# Fitting a minibinder to RuvC

The starting design is an 89-residue minibinder that rests three strands and their neighbouring loops against the bacterial crossover junction endodeoxyribonuclease RuvC. Nothing here is measured: the structures and all effects on binding are a model's predictions.

Target sequence: MTIMGIDPGFARVGWAIIYELKSKLTPIAYGCIETDKTLPTDQRLLVVFTRLTALITTYSPDCVAIEALFFATNAKTAMAVGEARGVILLAAAKKKLPVVSYTPLTVKRTITGDGKADKGQVELMVKRTLYLKHIPKPDDAADALAIAMTHAYSYKLQRMTA

Starting binder sequence: QLLELVKLESDENYDIWKFGGYRIISHKDEDRAYVMFINKKKKKEPRQLTKKQAEELIEKGEKKKFKSNEEVEKFVEEMVEKFEKENEQ

Backbone model:
């Protein structure tokens, strides 16, 4: 199964492609979509949509795993991420891809065993679990890998109960 | 109609090529590459290569013209099998 992981954001959208077979995880590609701060909001969202559509066409994932909005401490940031998240959902729907959401707590618990793990602990465990030489950069790419890995583990459990 | 190996727009972290139903992904900061088959009706496990092996695959693929997806598949699979035997040594 090919999983696209998404760390949603407005200025920066982390993305990752993981192939899963029999609990073996292969980190095919990962990166970050960055938008130009000088562009108006609608044009920045178009960049996100266009780049994500191109990634879906290139890698042909079976599904999209995205981090759910958890109650945000900054309402302005939460609304901006929500706008980008809506665009990401639209791109997946247009390509007829199922989308699954995971809370930050679920991602941290799944990846490290500790729902209170910090970002560095999650990223280190991503590197170790995927046998990478370096912690993925930028941080958004590592976070997207963590989200894709979370779905790989959760998907296996769901199929076992069918 | 002939099938050609085409380089796609690169990311800062990797280069990627399209070759029929295949994608060849070469990471820039690690000695790690993948050959991935893209077909929603048919699944194949990605194959891991070194960067030198990926470069050899690309170089030899650029020198040939292919008439069908079957010819591309035969070429890619023969090259990858060769590389996997080399890696076992």
């Amino acid at each position: 199964m090919t999983i696209m992981g998404i760390d949603p954001g407005f200025a920066r959208v982390g993305w990752a492609i993981i192939y899963e077979l029999k609990s073996k995880l292969t980190p095919i590609a990962y990166g970050c979509i960055e938008t130009d701060k000088t562009l108006p909001t609608d044009q920045r969202l178009l960049v996100v949509f266009t780049r994500l559509t191109a990634l879906i066409t290139t890698y042909s994932p079976d599904c999209v795993a995205i981090e759910a909005l958890f109650f945000a401490t900054n309402a302005k940031t939460a609304m901006a991420v929500g706008e980008a998240r809506g665009v990401i959902l639209l791109a997946a729907a247009k390509k007829k891809l199922p989308v699954v959401s995971y809370t930050p707590l679920t991602v941290k618990r799944t990846i490290t065993g500790d729902g209170k793990a910090d970002k560095g602990q999650v990223e280190l465990m991503v590197k170790r679990t995927l046998y990478l030489k370096h912690i993925p950069k930028p941080d958004d790419a590592a976070d997207a890998l963590a989200i894709a890995m979370t779905h790989a583990y959760s998907y296996k459990l769901q199929r076992m109960t069918a | 109609q002939l099938l050609e190996l085409v380089k796609l727009e690169s990311d800062e972290n990797y280069d990627i090529w399209k070759f029929g139903g295949y994608r060849i992904i070469s990471h820039k900061d690690e000695d790690r590459a993948y050959v991935m088959f893209i077909n929603k009706k048919k699944k194949k496990e990605p194959r891991q290569l070194t960067k030198k092996q990926a470069e050899e695959l690309i170089e030899k693929g650029e020198k040939k013209k292919f008439k069908s997806n079957e010819e591309v598949e035969k070429f890619v699979e023969e090259m990858v099998e060769k590389f996997e035997k080399e890696n076992e040594q």

On the binder's strands, Ile25 and Tyr34 flank target Ile28, while Arg23 and Arg32 hydrogen-bond to the target backbone. Each variant is built on and compared with the reference, the best design so far. Mutations always belong to the binder.

## 1. Arg23→Thr, Glu30→Val

Q: Arg23 hydrogen-bonds to the backbone of target Thr58, and Glu30 lies against target Lys133. How do threonine and valine compare?

A: The variant ranks far lower. Neither new residue holds a steady contact, probably because these short, branched side chains lack the reach.

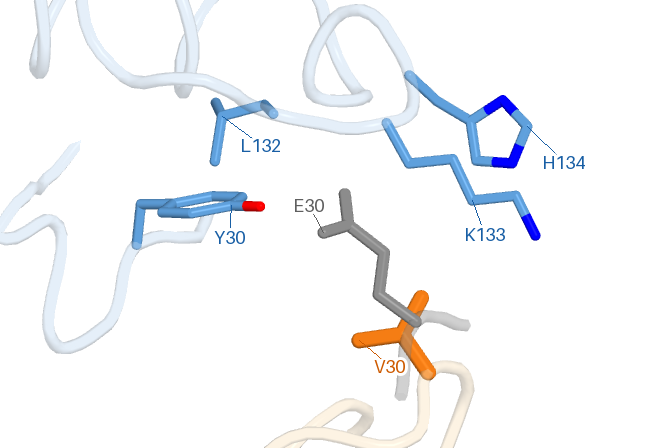
Glu30→Val near target Leu132 and Lys133, with the old side chain gray, the new one orange and target residues blue. In every panel, a dashed line is a polar contact in that particular model; the text follows the consensus of the predictions, so the two can differ.

## 2. Tyr14→Pro, Arg23→Lys, Glu30→Gly

Q: Tyr14, on the first strand, touches target Ala29, while Arg23 and Glu30 meet target Thr58 and Lys133. What happens when all three change?

A: This ranks far lower. Proline and lysine preserve their predecessors' contacts, but glycine loses target Lys133. Proline, lacking a backbone NH, may also unsettle the strand.

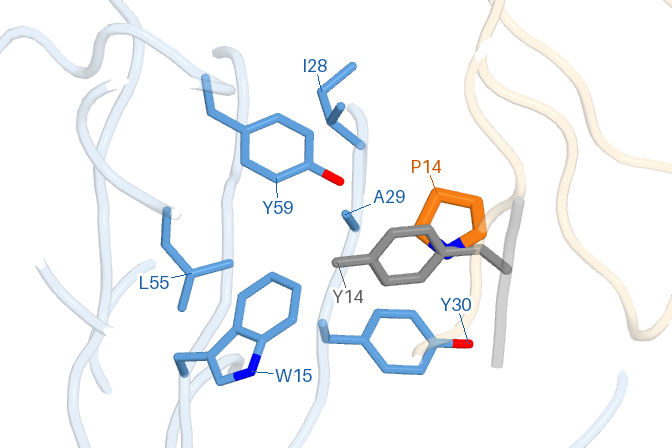
Tyr14→Pro beside target Trp15, Ala29 and Tyr30.

## 3. Glu30→Tyr, Lys44→Leu, Pro46→Leu

Q: Glu30 touches target Lys133, Lys44 grazes target Tyr19, and Pro46 nestles against target Tyr19 and Ile28. What do these more hydrophobic loops do?

A: The design ranks far lower. It cannot be placed reliably on RuvC, so contacts offer no explanation. Losing proline's rigidity is one possibility.

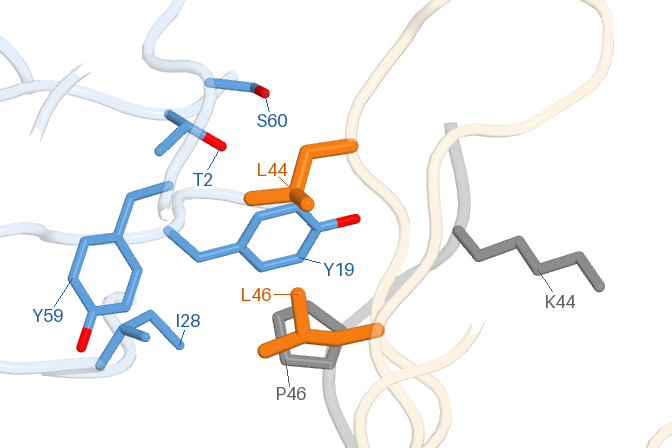
Pro46→Leu and Lys44→Leu near target Tyr19 and Ile28.

## 4. Ile38→Pro, Glu45→Arg, Pro46→Ser

Q: Ile38 touches target Ser60, Glu45 pairs with target Lys24, and both Glu45 and Pro46 lean on target Tyr19. What follows from moving the proline and reversing a charge?

A: The result ranks lower. Arg45 and Ser46 still meet target Tyr19, and Arg45 replaces binder Lys43 in a salt bridge to target Asp62. Lost packing from positions 38 and 46 onto target Ser60 and Ile28 may be the cost.

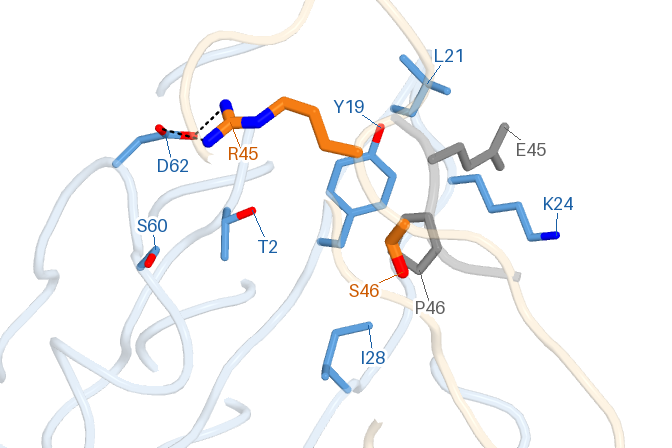
Glu45→Arg and Pro46→Ser among target Tyr19, Lys24, Ile28 and Asp62.

## 5. Met36→His, Pro46→Ile

Q: Met36, on the third strand, touches target Thr2, and Pro46 sits against target Tyr19 and Ile28. How do histidine and isoleucine fare?

A: They rank far lower, with no dependable placement. A polar ring in place of methionine, or a looser loop, could be responsible.

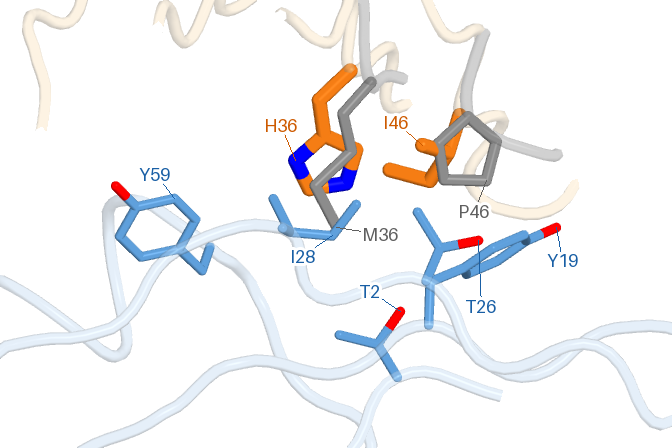
Pro46→Ile and Met36→His near target Thr2, Tyr19 and Ile28.

## 6. Asp11→Gln, Tyr14→His, Ile58→Val

Q: Loop residue Asp11 skims target Trp15 and Arg51, Tyr14 touches target Ala29, and helical Ile58 has no steady target contact. Where does this combination land?

A: It ranks higher, and all three mutations carry forward. Gln11 and His14 both pack against target Trp15; His14 also keeps target Ala29 and hydrogen-bonds to target Tyr59. Covering the tryptophan ring plausibly helps, though no mutation is tested alone.

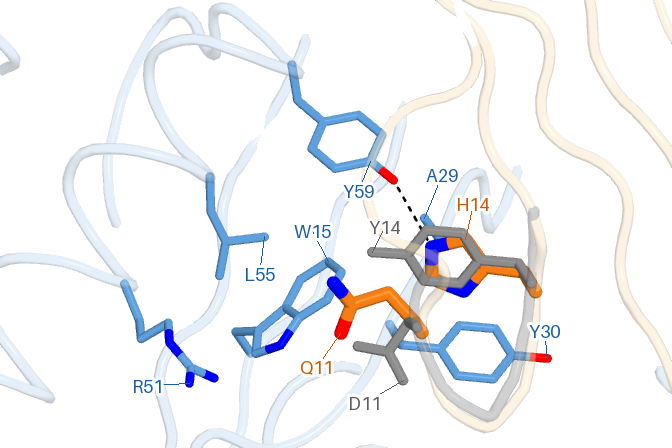
Tyr14→His and Asp11→Gln around target Trp15, Ala29 and Tyr59.

## 7. Asn13→Gln, Ile25→Asn

Q: Loop residue Asn13 bonds to the backbone of target Tyr30 and Lys137, while Ile25, on the second strand, meets target Ile28 and Tyr59. What do two new amides bring?

A: The pair ranks lower. Gln13 keeps only the Lys137 bond. Asn25 hydrogen-bonds to both of isoleucine's partners, but this probably does not repay the lost hydrophobic packing against target Ile28.

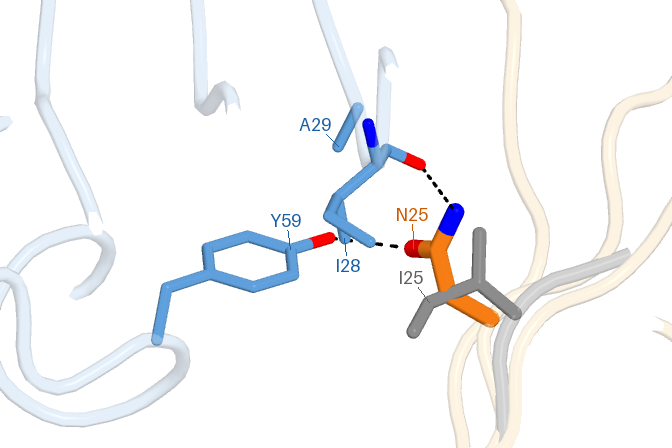
Ile25→Asn beside target Ile28, Ala29 and Tyr59.

## 8. Glu30→Gln, Glu45→Phe, Pro46→Phe

Q: Glu30 bonds to the backbone of target Lys133, Glu45 now touches target Tyr19 and Leu21, and Pro46 meets target Tyr19 and Ile28. What if two charges go and two aromatic rings arrive?

A: This variant ranks lower. Gln30 and Phe46 gain contacts, but Phe45 makes no steady ones, and binder Arg32 loses its bonds to target Pro27 and Tyr30. The losses may outweigh the gains.

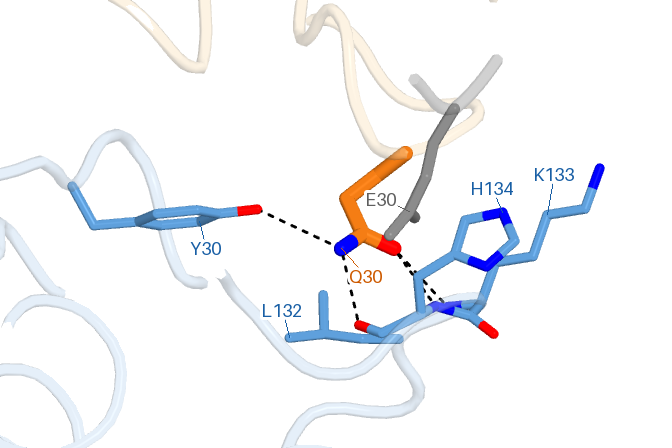
Glu30→Gln with target Tyr30, Leu132, Lys133 and His134.

## 9. His14→Ala, Asp29→Ser, Ile38→His

Q: His14 contacts target Trp15, Ala29 and Tyr59; in the loops, Asp29 brushes target His134 and Ile38 touches target Ser60. How do the replacements compare?

A: Together they rank lower. His38 hydrogen-bonds to target Thr57 and Ser60, and Ser29 stays peripheral. Ala14 loses its hold on the target, suggesting that a methyl group is too small there.

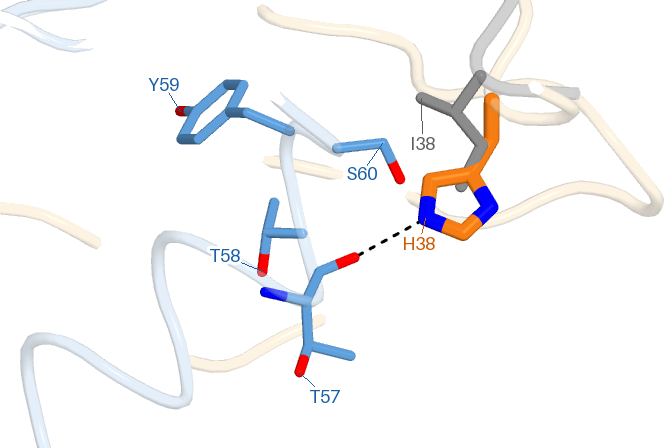
Ile38→His near target Thr57 and Ser60.

## 10. Ile16→Ala, Phe19→Leu

Q: On the first strand, Ile16 rests on target Tyr59, while Phe19 has no steady target contact. What does shrinking both do?

A: The design ranks higher and becomes the reference, keeping both mutations. Ala16 only grazes target Tyr59, Leu19 stays off the interface, and binder His14 switches its hydrogen bond from target Tyr59 to the backbone of target Tyr30. Less bulk may let the strand settle differently.

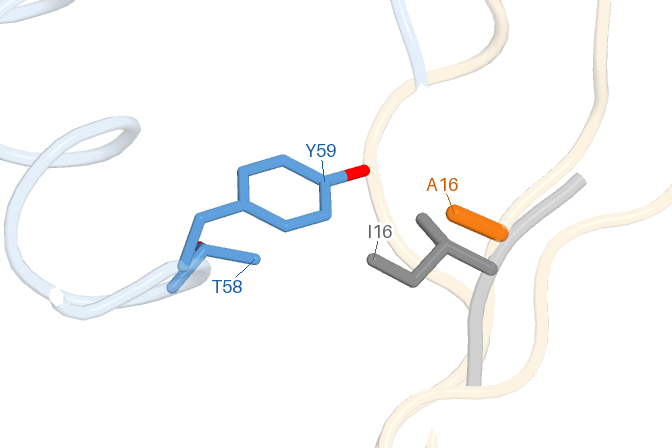
Ile16→Ala beside target Thr58 and Tyr59.

## 11. Glu9→Leu, Asn13→Asp, Glu45→Asp

Q: Glu9 forms a salt bridge with target Arg51, Asn13 bonds to the backbone of target Tyr30 and Lys137, and Glu45 touches target Tyr19 and Leu21. How do these loop changes fare?

A: They rank far lower. Leu9, Asp13 and Asp45 still touch target Arg51, Tyr30 and Tyr19 respectively, but the salt bridge and both backbone bonds vanish. Aspartate's side chain cannot donate hydrogen bonds as asparagine's does, which may contribute.

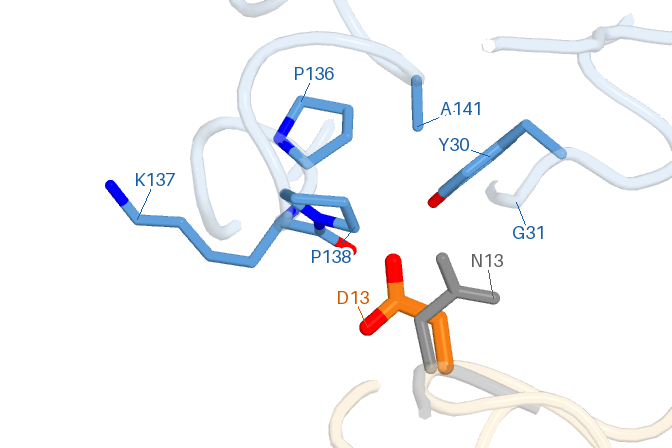
Asn13→Asp near target Tyr30, Lys137 and Pro138.

## 12. Gln11→Ile, Ile25→Leu, Tyr34→Val

Q: Gln11 covers target Trp15, Ile25 meets target Ile28 and Tyr59, and third-strand Tyr34 touches target Thr26 and Ile28. What do three aliphatic replacements do?

A: The variant ranks far lower. The binder shifts, bringing Ile11 against target Ala54, Leu55 and Thr58. Leu25 loses target Ile28 and Val34 loses target Thr26, suggesting that shape matters as well as hydrophobicity.

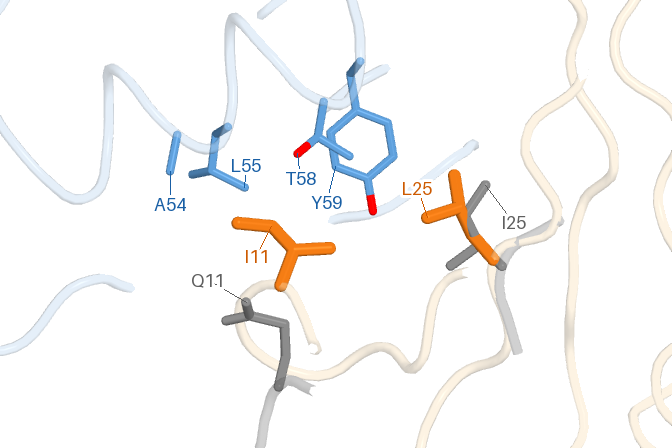
Gln11→Ile and Ile25→Leu near target Ala54, Leu55, Thr58 and Tyr59, with the old binder overlaid on the new pose.

## 13. Glu9→Asp, Ile25→Ser, Lys44→Arg

Q: Glu9 pairs with target Arg51, Ile25 meets target Ile28 and Tyr59, and Lys44 skims target Tyr19. What happens when the charges stay but the sizes change?

A: This ranks lower. Asp9 loses the salt bridge, probably through shorter reach. Ser25 keeps both neighbours and bonds to the backbone of target Ile28, but offers less nonpolar surface. Arg44 remains marginal.

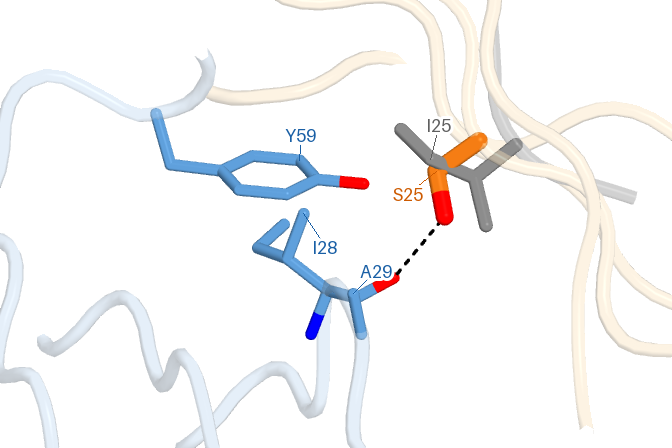
Ile25→Ser beside target Ile28 and Tyr59.

## 14. Asn13→Ser, His14→Leu

Q: Asn13 and His14 both bond to the backbone of target Tyr30, and also contact target Lys137 and Trp15 respectively. How do serine and leucine compare?

A: The variant ranks about level, so the reference stays. Ser13 keeps the bond to target Lys137, and Leu14 packs against target Ala29 and Tyr30. New packing may offset the lost contacts.

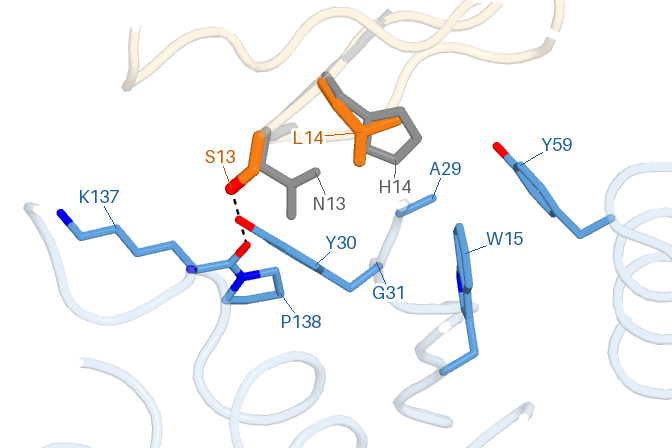
Asn13→Ser and His14→Leu among target Trp15, Ala29, Tyr30 and Lys137.

## 15. Glu9→Gln, His14→Phe

Q: Glu9 pairs with target Arg51, while His14 touches target Trp15 and bonds to target Tyr30. What comes of a neutral amide and a nonpolar ring?

A: The combination ranks lower. Phe14 packs against target Trp15 and Ala29 without the hydrogen bond, and Gln9 makes no steady contact. The missing polar interactions are a likely cause.

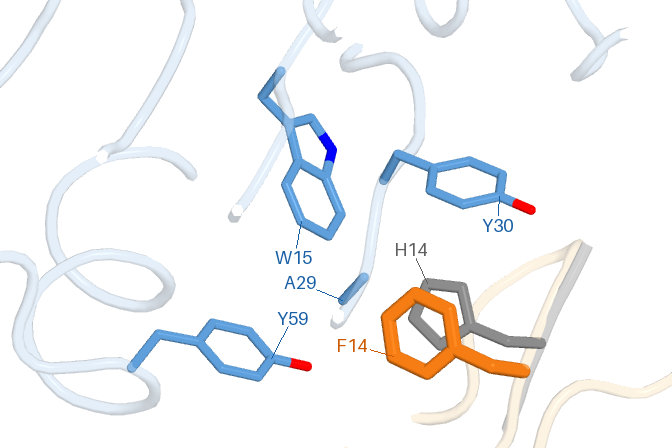
His14→Phe near target Trp15, Ala29 and Tyr30.

## 16. Glu30→Thr, Glu45→Val

Q: Glu30 lies along target Leu132 and bonds to the backbone of target Lys133 and His134; Glu45 spans target Tyr19 and Leu21. How do shorter, branched residues fare?

A: They rank lower. Thr30 scarcely reaches target Lys133, and Val45 keeps only target Leu21. Lost reach may matter, though longer replacements also appear in lower-ranking variants.

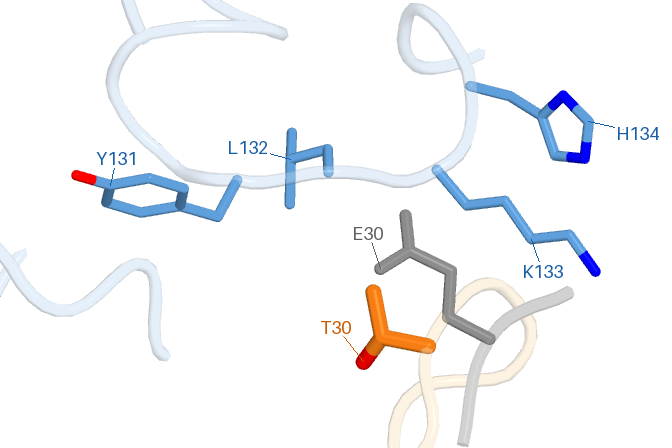
Glu30→Thr beside target Leu132, Lys133 and His134.

## 17. Arg23→Glu, Ile25→Lys, Lys44→Arg

Q: Arg23 bonds to target Thr58, Ile25 meets target Ile28 and Tyr59, and Lys44 brushes target Tyr19. What does altering the second strand's charges do?

A: The design ranks far lower, and its position on RuvC is uncertain. Glutamate's side chain cannot donate arginine's hydrogen bond, and lysine brings charge to a hydrophobic patch; either could be at fault.

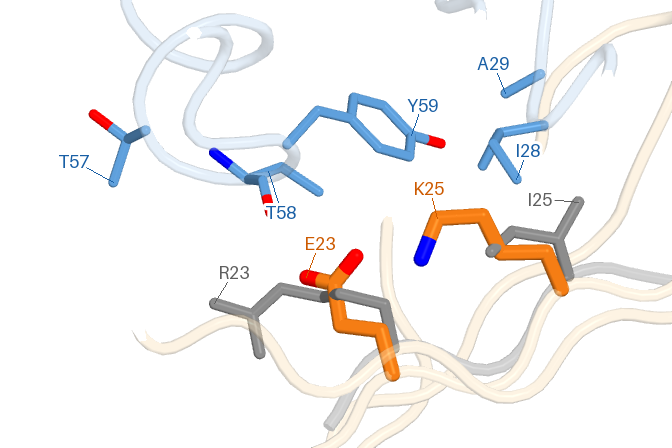
Ile25→Lys and Arg23→Glu near target Ile28, Thr58 and Tyr59.

## 18. Glu12→Ile, Ile25→Trp

Q: Loop residue Glu12 grazes target Pro138, and Ile25 sits against target Ile28 and Tyr59. What does extra hydrophobic bulk bring?

A: This ranks far lower, with no trustworthy arrangement from which to read contacts. Tryptophan may be too large for the site.

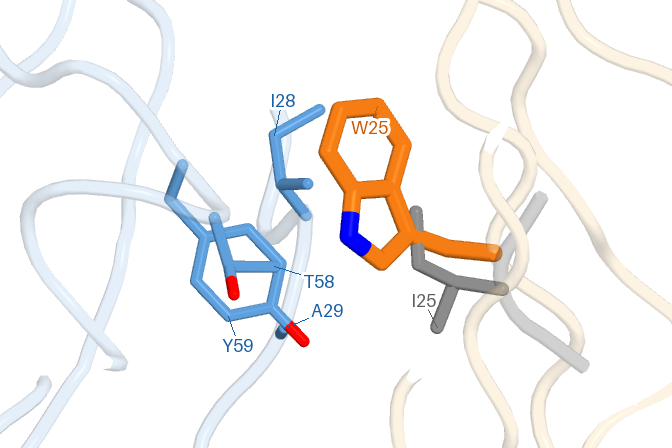
Ile25→Trp beside target Ile28, Thr58 and Tyr59.

## What RuvC wants from a binder

The best design is variant 10, which ranks far higher than the start and has a confidently predicted interface. It carries Asp11→Gln, Tyr14→His, Ile16→Ala, Phe19→Leu and Ile58→Val.

Final binder sequence: QLLELVKLESQENHDAWKLGGYRIISHKDEDRAYVMFINKKKKKEPRQLTKKQAEELVEKGEKKKFKSNEEVEKFVEEMVEKFEKENEQ

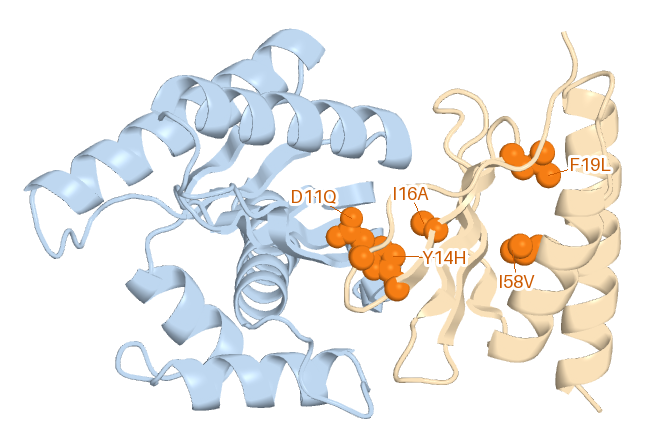
The final complex, with the target pale blue, the binder pale orange and side chains that differ from the start as orange spheres.

Because mutations come in groups, preferences at single positions are inferences. On the strands, the predictions favor isoleucine at binder position 25 against target Ile28 and Tyr59, supported by binder Tyr34, with Arg23 and Arg32 donating hydrogen bonds to the target backbone. Near target Trp15 and Tyr30, they favor binder Gln11, Asn13 and His14, although Ser13 with Leu14 does about as well. The smaller Ala16 and Leu19 are favored as a pair.

In the binder's loops, the predictions favor glutamates at 9 for target Arg51, at 30 for the backbone of target Lys133 and His134, and at 45 for target Tyr19 and Leu21, beside a rigid Pro46. They argue against shortening or neutralizing those glutamates, replacing that proline, or making position 25 polar, charged, bulkier or differently branched.